# Changing a nanobody against 5-formyltetrahydrofolate cyclo-ligase

Our target was 5-formyltetrahydrofolate cyclo-ligase from Nitrososphaerota: MVESKENIRKQFLQKRDGLSADFISISSKQIRKNLNKIEEYRNAQSVACYHSTGSEVKTHEIMQEILSHGKTLGLPRVKGNEIMFCDVKKFEDLEKGEFGIMEPKQNCPILEKFDIIVVPAIAMAENGQRLGYGMGYYDRFLAGKNTLTIALAYTKSIAKNIPKSDSDILIDMIVTEDGVIESKIG

Our starting nanobody, numbered sequentially along the chain, was: QVQLQESGGGLVQAGGSLRLSCAASGSGVIIGAMGWYRQAPGKEREQVAGIWTDGTTNYADSVKGRFTISRDNDTVYLQMNSLKPEDTAVYYCAALPYGSGAYLRDKIYWGQGTQVTVSS

In silico complex, binder last:
């Protein structure tokens, strides 16, 4: 019997939510260091990222780094079934939304193009298959785009196999606390 | 989709306590956060408290130290102590699908609301 994506999400989310705050903090700092080993990331002028919540790989220092280097930072908002990325120039451009989540203020301009898109995941397979939160927002946004995609994940969130749906978009690179995994083998 | 069933509202004198509960039911959606909002007459709906699957909580400044949120699977509770007349409002249970926190605010499921009235 093939295990469903829903069951895999529940398993990996439960595992991630069980990680200690110290592990998350230390691993997130190491993930940022490993992200900086990617030449395309260091040279990017515009980066879409996410504002981490809960047990997600923490992105606050990553966002600070992008802004401190004078680069364009895009952070997400949702409208209807679409995810959009808003131009955030400083943390004061964020406001507290529902459940205490920080999101871009409504007057932030929408950005459509990025050199790199950094995405969250509940689990990643080394072939680039991403298991997200099940709403398909990133898959729809990424469809038909050539933008370099990087997923941030703890090593404990790497799965051996993830079932693929027709609409799933493979991620180009995975960054863990142990290093960088390139999904293309060439 | 997700259905939310609230209970525990009512009338209470200032200084008293109430305990709200809300059970979520439905399939196909993993609920990442649950919480309570309130709306007083003539005011905008405001966040009271939230709790994530990892146990992380947040509270409005106006209720810190008086209200405690807790969660058991897909049931959320709000213990309201030292109630003040200013706490009078319709209280709404809310559930946020997992993965919608940073970018899915318009996908929040809402309960029908329960009235809390605090008399002086």

Every structure and binding outcome here was computed rather than measured.

## 1. G35R/D54L/D106T

Let's begin with G35R/D54L/D106T. The binder's Gly35 had grazed target Phe99, Asp54 had rested against target Asp17, and Asp106 had skimmed target Val78 through Gly80. With these changes, the binder was expected to bind far less tightly. No reliable pose emerged, so I could only suspect that arginine was too bulky beside target Phe99.

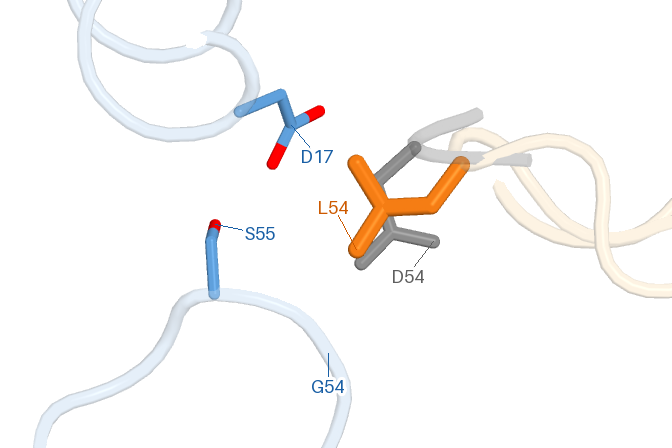
Here is D54L near target Asp17, Gly54 and Ser55, with the old side chain gray, the new one orange and target residues blue. The close-ups each come from a single predicted structure, whose polar contacts are dashed; a bond that most other predictions lack is treated as absent in the text.

## 2. G35H/Y103K

G35H/Y103K replaced the same glycine, along with a CDR3 tyrosine that had brushed target Val78. Together they sharply decreased predicted affinity. Again the binder could not be placed with confidence, leaving no contacts to explain the loss.

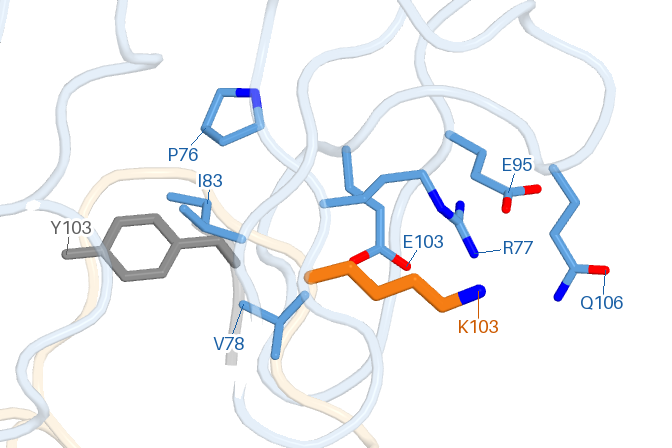
Y103K appears with target residues including Val78, Ile83 and Glu103.

## 3. G35A/L96V

G35A/L96V added a methyl group at binder position 35 and shortened a leucine that had lain against target Phe99 and Ile101. I'd call this mutant a predicted loser for binding. Val96 kept both partners and Ala35 met target Phe99, but binder Tyr37 stopped packing against that ring. Perhaps even small changes disturbed the fit around it.

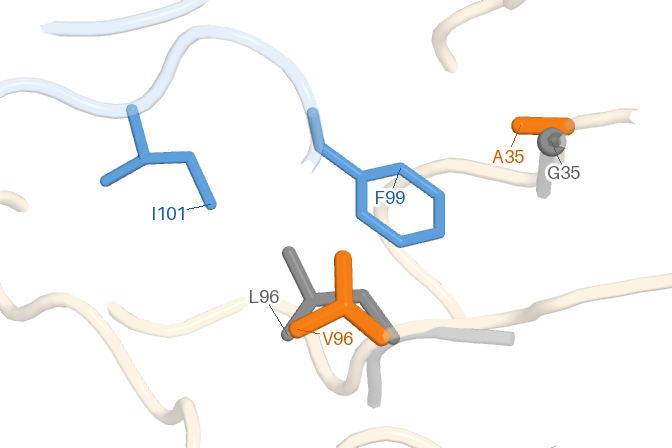
L96V and G35A are shown with target Phe99 and Ile101.

## 4. W52F/D54N/L104S

Before W52F/D54N/L104S, the binder's Trp52 had contacted target Ile101, Asp54 target Asp17, and Leu104 target Val78 and Tyr137. This mutant was modelled as a far stronger binder than the parent sequence, and took its place.

Phe52 kept target Ile101 and added target Thr53, Asn54 lay against target Asp17 and Gly54, and Ser104 made only light contacts. Binder Asn58 also gained a hydrogen bond to the backbone of target Phe99. Removing a negative charge beside an aspartate plausibly relieved repulsion, though no change was tested alone.

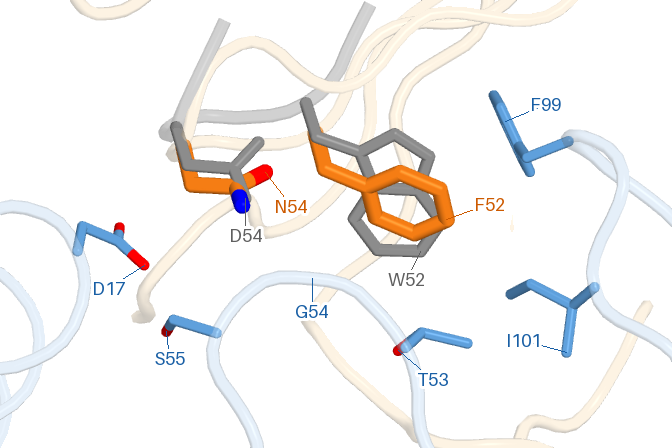
D54N and W52F appear with target Asp17, Thr53, Gly54 and Ile101.

## 5. G101S/K107L

G101S/K107L altered CDR3, where Gly101 had skimmed target Pro76, Ile101 and Met102, and Lys107 had hydrogen-bonded to target Asn81 and leaned on target Met135. For this binder, the pair greatly hindered predicted binding. Ser101 found no stable partner, and Leu107 merely grazed target Tyr137. Leucine's side chain cannot hydrogen-bond, so losing the lysine's contacts seemed a likely cost.

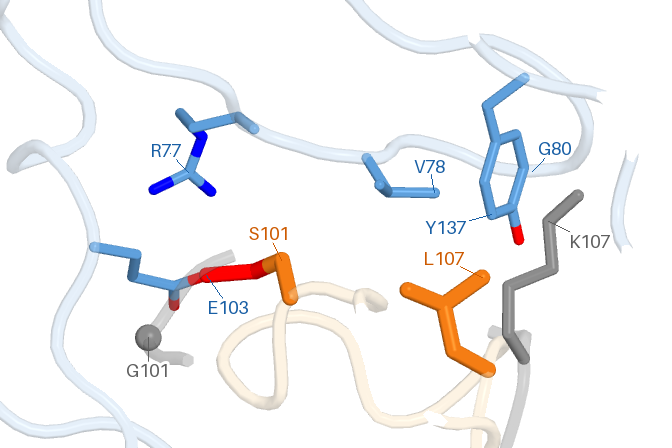
G101S and K107L are shown with target Val78, Gly80 and Tyr137, the old binder laid onto the new pose.

## 6. G99D/D106N/I108W

Next came G99D/D106N/I108W. Binder Gly99 had lacked a steady partner, Asp106 had brushed target Gly80, and Ile108 had packed against target Glu98 and Phe99. Here's what the changes did: they lowered computed affinity.

Asp99 reached target Tyr133, Met135 and Tyr137, but Trp108 retained only target Glu98, and binder Ala94 also lost target Phe99. Looser packing around that ring may have outweighed the new contacts.

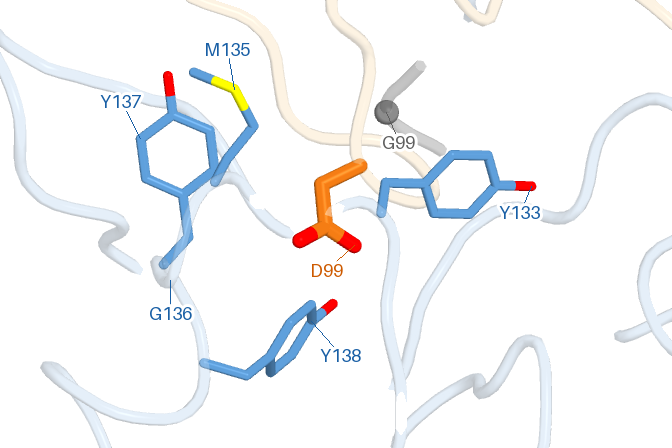
G99D appears with target Tyr133, Met135 and Tyr137.

## 7. G28N/G99T/G101S

G28N/G99T/G101S replaced three binder glycines. Gly28 had grazed target Glu6, Gly99 had held nothing steadily, and Gly101 had skimmed target Pro76, Ile101 and Met102. With these changes, the binder was expected to bind more tightly, and it became the parent sequence.

Asn28 hydrogen-bonded to target Lys10, Thr99 made light contacts, and Ser101 settled against target His51. Small polar side chains may have filled spare room while restraining the loops. G101S had also been in mutant 5, which strengthened my suspicion of K107L there.

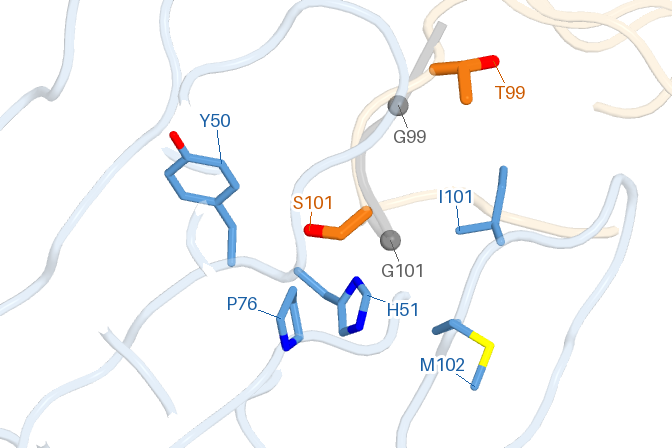
G101S and G99T are shown with target His51, Pro76 and Ile101.

## 8. V29I/T53S/Y103W

Consider V29I/T53S/Y103W. Binder Val29 had brushed target Glu6 and Lys10, while binder Thr53 had touched target Leu13 and hydrogen-bonded to target Asp17. By now, binder Tyr103 lay against target Glu98, Ile101 and Glu103, hydrogen-bonding to Glu103 and the Glu98 backbone. The changes greatly decreased predicted affinity.

Ile29 only grazed target Glu6, Ser53 kept its hydrogen bond but lost target Leu13, and Trp103 retained only target Ile101. Tryptophan probably could not reproduce tyrosine's polar fit between the glutamates.

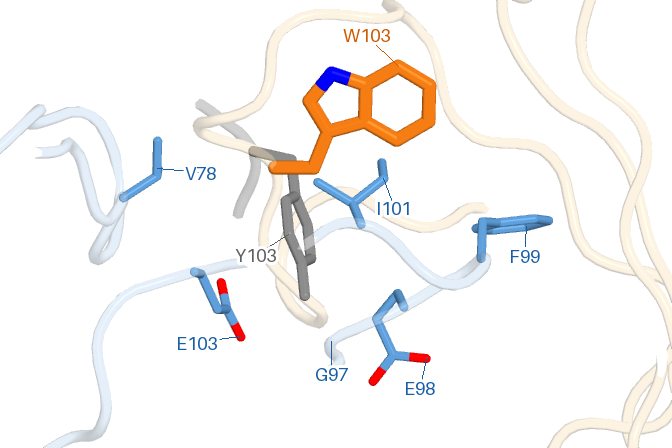
Y103W appears with target Glu98, Ile101 and Glu103.

## 9. T57A/Y98G

T57A/Y98G trimmed binder Thr57, which had no lasting contact, and Tyr98, which had rested on target Tyr133, Gly134 and Met135. I'd call this one a predicted winner, and both changes entered the parent sequence.

Ala57 remained unengaged and Gly98 only skimmed that target loop. Binder Thr99 now packed against target Tyr133, while binder Asn28 lost a hydrogen bond to target Lys10. The contacts did not clearly explain the gain.

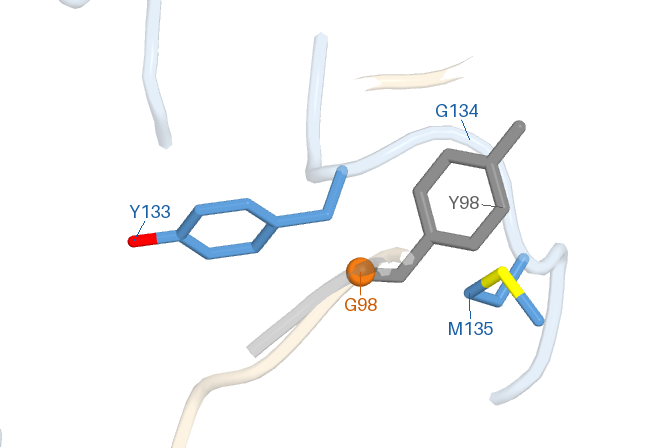
Y98G is shown with target Tyr133, Gly134 and Met135.

## 10. T56R/Y59Q/Y103N

Before T56R/Y59Q/Y103N, binder Thr56 had grazed target Gly54, Tyr59 had grazed target Lys96, and Tyr103 had bridged target Glu98 and Glu103. This mutant was predicted to be a far weaker binder than the parent sequence.

Neither Arg56 nor Gln59 held the target, and Asn103 kept only target Ile101, probably being too short to bridge the glutamates. Binder Gln47 and Asn58 also lost their hydrogen bonds to the backbone of target Phe99.

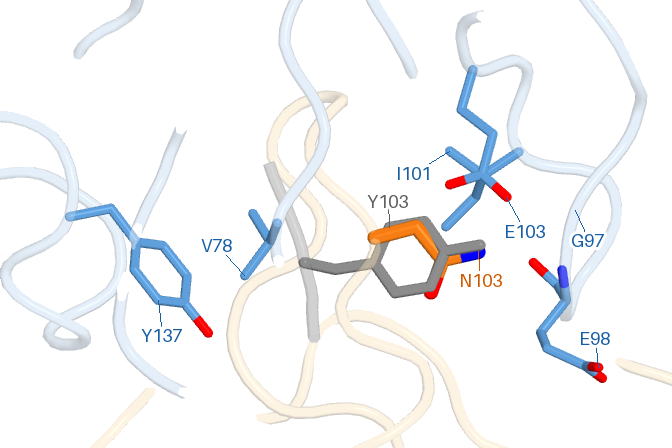
Y103N appears with target Glu98, Ile101 and Glu103.

## 11. A33W/S104N

A33W/S104N enlarged two binder residues. Ala33 had sat against target Phe99, and Ser104 had touched target Val78 and hydrogen-bonded to the backbone of target Gly80. The pair severely hindered modelled binding.

Both new residues kept those contacts, but binder Tyr37 and Gln47 each lost an interaction with target Phe99, and binder Phe52 lost target Thr53. I suspected that tryptophan had crowded its neighbours.

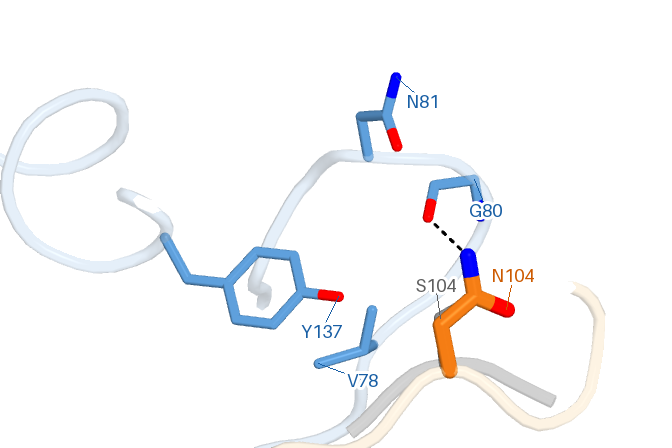
S104N is shown with target Val78, Gly80, Asn81 and Tyr137.

## 12. F52Y/G98T/Y103I

In F52Y/G98T/Y103I, the binder gave up a phenylalanine against target Thr53 and Ile101, a glycine brushing target Tyr133 and Met135, and its glutamate-bridging tyrosine. Here's what that did: it lowered predicted affinity steeply.

Tyr52 added a hydrogen bond to the backbone of target Phe99, and Thr98 packed where glycine had only brushed. Ile103 touched target Gly97, Glu98 and Ile101 but lacked tyrosine's hydrogen bonds, a loss that may have outweighed those gains.

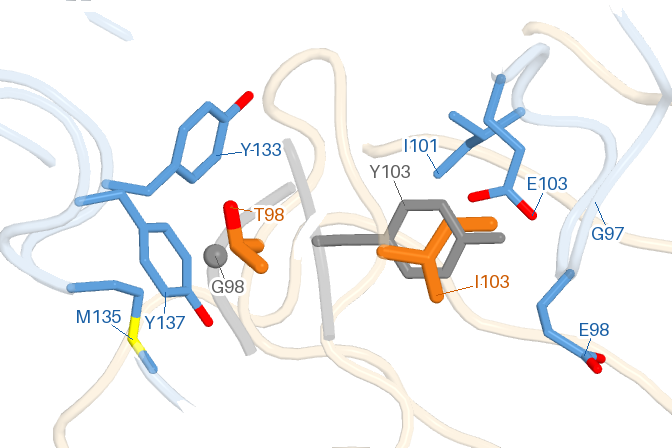
Y103I and G98T appear with target Glu98, Glu103, Tyr133 and Met135.

## 13. N28S/T53S/G98Y

Before N28S/T53S/G98Y, binder Asn28 had grazed target Glu6, binder Thr53 had held target Leu13 and Asp17, and Gly98 had skimmed target Tyr133 and Met135. With these changes, the binder was expected to bind about as tightly, so the parent sequence stayed.

The Ser28 backbone hydrogen-bonded to target Lys10, Ser53 kept only target Asp17, and Tyr98 met target Tyr133. Hydrogen bonds to target Gly80 and Asn81 disappeared, so gains and losses perhaps cancelled. T53S now looked a less likely culprit in mutant 8.

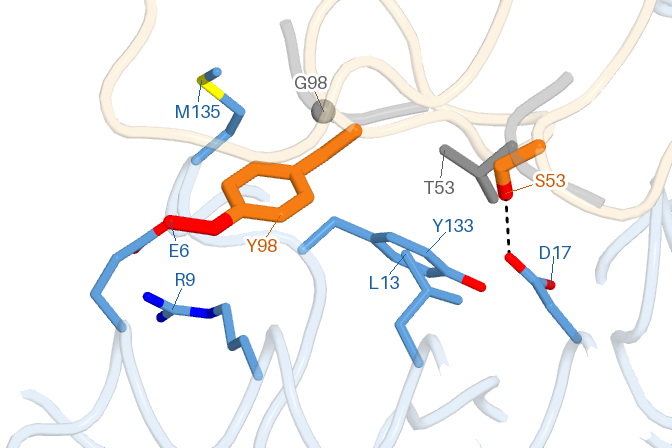
G98Y and T53S are shown with target Leu13, Asp17, Tyr133 and Met135.

## 14. F52S/A94T

F52S/A94T replaced the binder's ring against target Thr53 and Ile101, and an alanine against target Phe99. The changes decreased computed affinity. Thr94 kept its partner, but Ser52 had no stable contact, and binder Ala102 lost target Pro76. The missing aromatic surface seemed the simplest explanation.

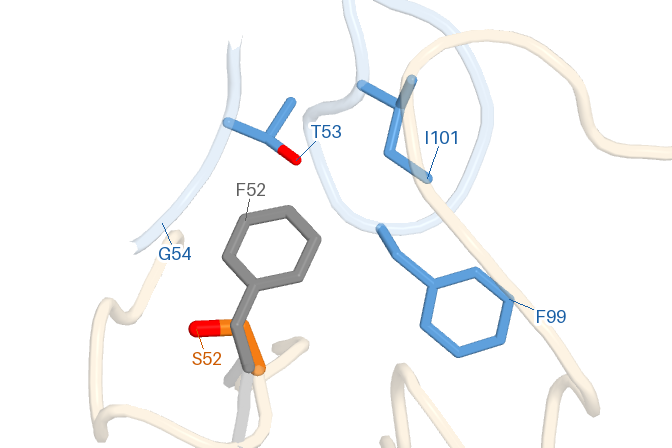
F52S appears with target Thr53, Gly54, Phe99 and Ile101.

## 15. M34I/N54Y/Y103S

Take M34I/N54Y/Y103S. Binder Met34 had brushed target Phe99, Asn54 had rested on target Asp17 and Gly54, and Tyr103 had bridged the target glutamates. I'd call this a predicted loser by a wide margin.

Ile34 still brushed its partner and Tyr54 added target Thr53, which binder Phe52 lost. Ser103 kept the hydrogen bond to target Glu98 but missed target Ile101 and Glu103, suggesting that a hydroxyl without the ring's reach was insufficient.

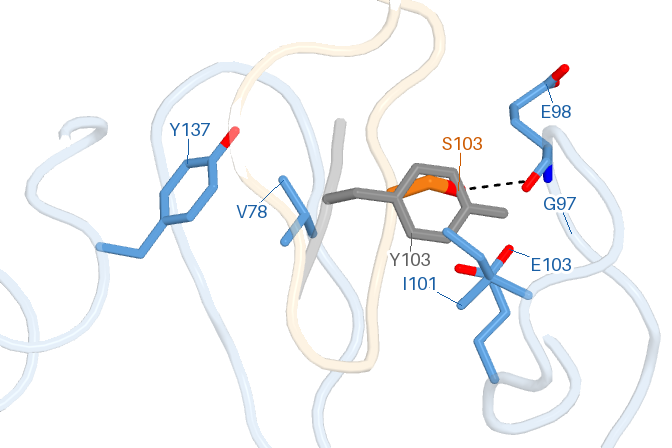
Y103S is shown with target Glu98, Ile101 and Glu103.

## 16. L96Y/S101F/Y103F

Before L96Y/S101F/Y103F, binder Leu96 had contacted target Phe99, Ser101 had hydrogen-bonded to the backbone of target His51, and Tyr103 had linked target Glu98 and Glu103. The mutant was modelled as a much weaker binder than the parent sequence.

Tyr96 added target Ile101, and Phe101 reached target Pro76, Val78, Ile83, Tyr137 and Tyr138 while leaving His51. Phe103 touched target Glu98 and bonded to target Glu103 through its own backbone. Extra hydrophobic contact apparently could not replace the side-chain hydrogen bonds.

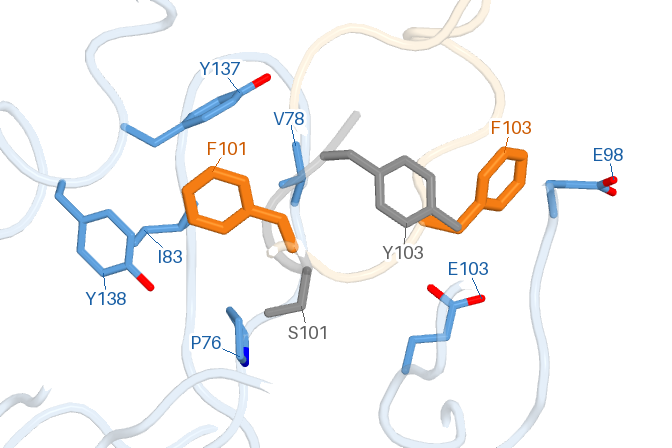
S101F and Y103F appear with target Pro76, Ile83, Glu98, Glu103 and Tyr137.

## 17. G35Y/A95P/G98L

G35Y/A95P/G98L changed binder Gly35 and Ala95, both lightly touching target Phe99, and Gly98, beside target Tyr133 and Met135. The combination strongly hindered predicted binding. With no trustworthy pose, crowding by tyrosine and backbone strain from proline remained guesses.

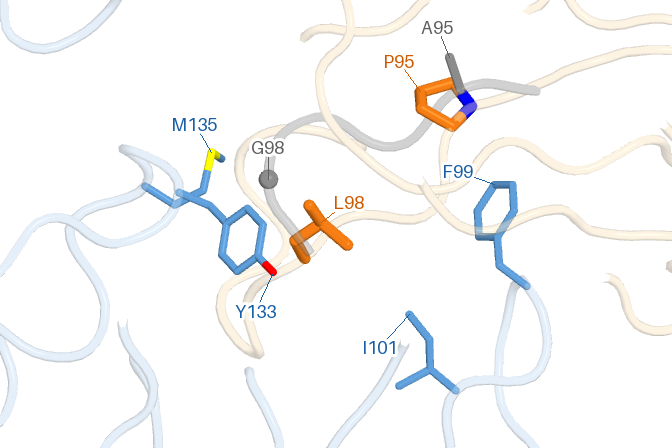
G98L and A95P are laid onto the earlier design's pose, with target Phe99, Ile101, Tyr133 and Met135.

## 18. V29F/G35K/Y59E

V29F/G35K/Y59E replaced lightly engaged binder residues: Val29 by target Glu6, Tyr133 and Gly134, Gly35 by target Phe99, and Tyr59 by target Lys96. Here's what they did: they greatly lowered expected affinity.

Phe29 met target Gly134 and Met135, Glu59 held nothing, and Lys35 touched target Phe99 and formed a salt bridge with target Glu98. But the pose shifted, and binder Tyr37 lost contacts with both of the lysine's partners. Once again, a side chain at position 35 may have intruded.

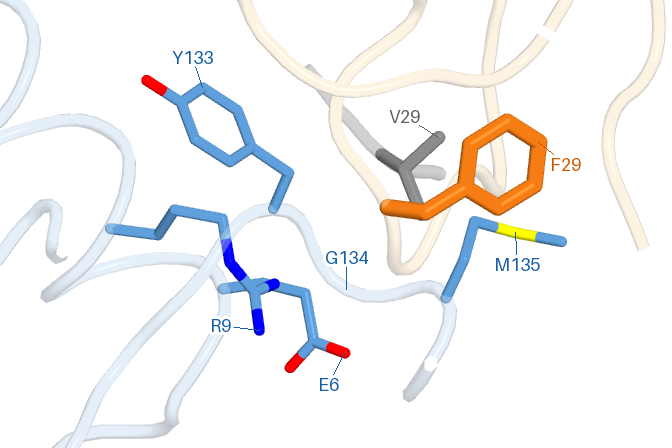
V29F is shown with target Glu6, Arg9, Tyr133, Gly134 and Met135.

## What the predictions favored

The best design was mutant 9, predicted to bind far more tightly than the start. It carried G28N/W52F/D54N/T57A/Y98G/G99T/G101S/L104S.

Its sequence was: QVQLQESGGGLVQAGGSLRLSCAASGSNVIIGAMGWYRQAPGKEREQVAGIFTNGTANYADSVKGRFTISRDNDTVYLQMNSLKPEDTAVYYCAALPGTSSAYSRDKIYWGQGTQVTVSS

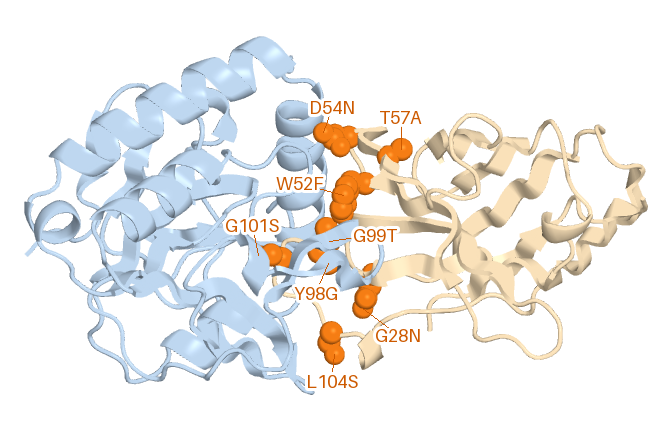
The whole complex shows the target in pale blue and the binder in pale orange, with side chains that differ from the start as orange spheres.

So what did this target want? Because changes came in groups, these lessons are inferences. The predictions favored a snug pocket for target Phe99, lined by the binder's small Ala33 and Ala94 and aliphatic Leu96 and Ile108, with binder Tyr37, Gln47 and Asn58 hydrogen-bonding to its backbone. In CDR2, they favored aromatic Phe52 against target Ile101, and neutral, polar Thr53 and Asn54 beside target Asp17.

In CDR3, they favored Tyr103 and positively charged Arg105 at target Glu98 and Glu103, serines at 101 and 104 bonding to the target's backbone, and Lys107 reaching target Asn81.

Every mutant that replaced binder Gly35 or Tyr103 was predicted to bind less tightly. The predictions thus argued against crowding target Phe99, and against trading well-placed hydrogen bonds for more hydrophobic surface.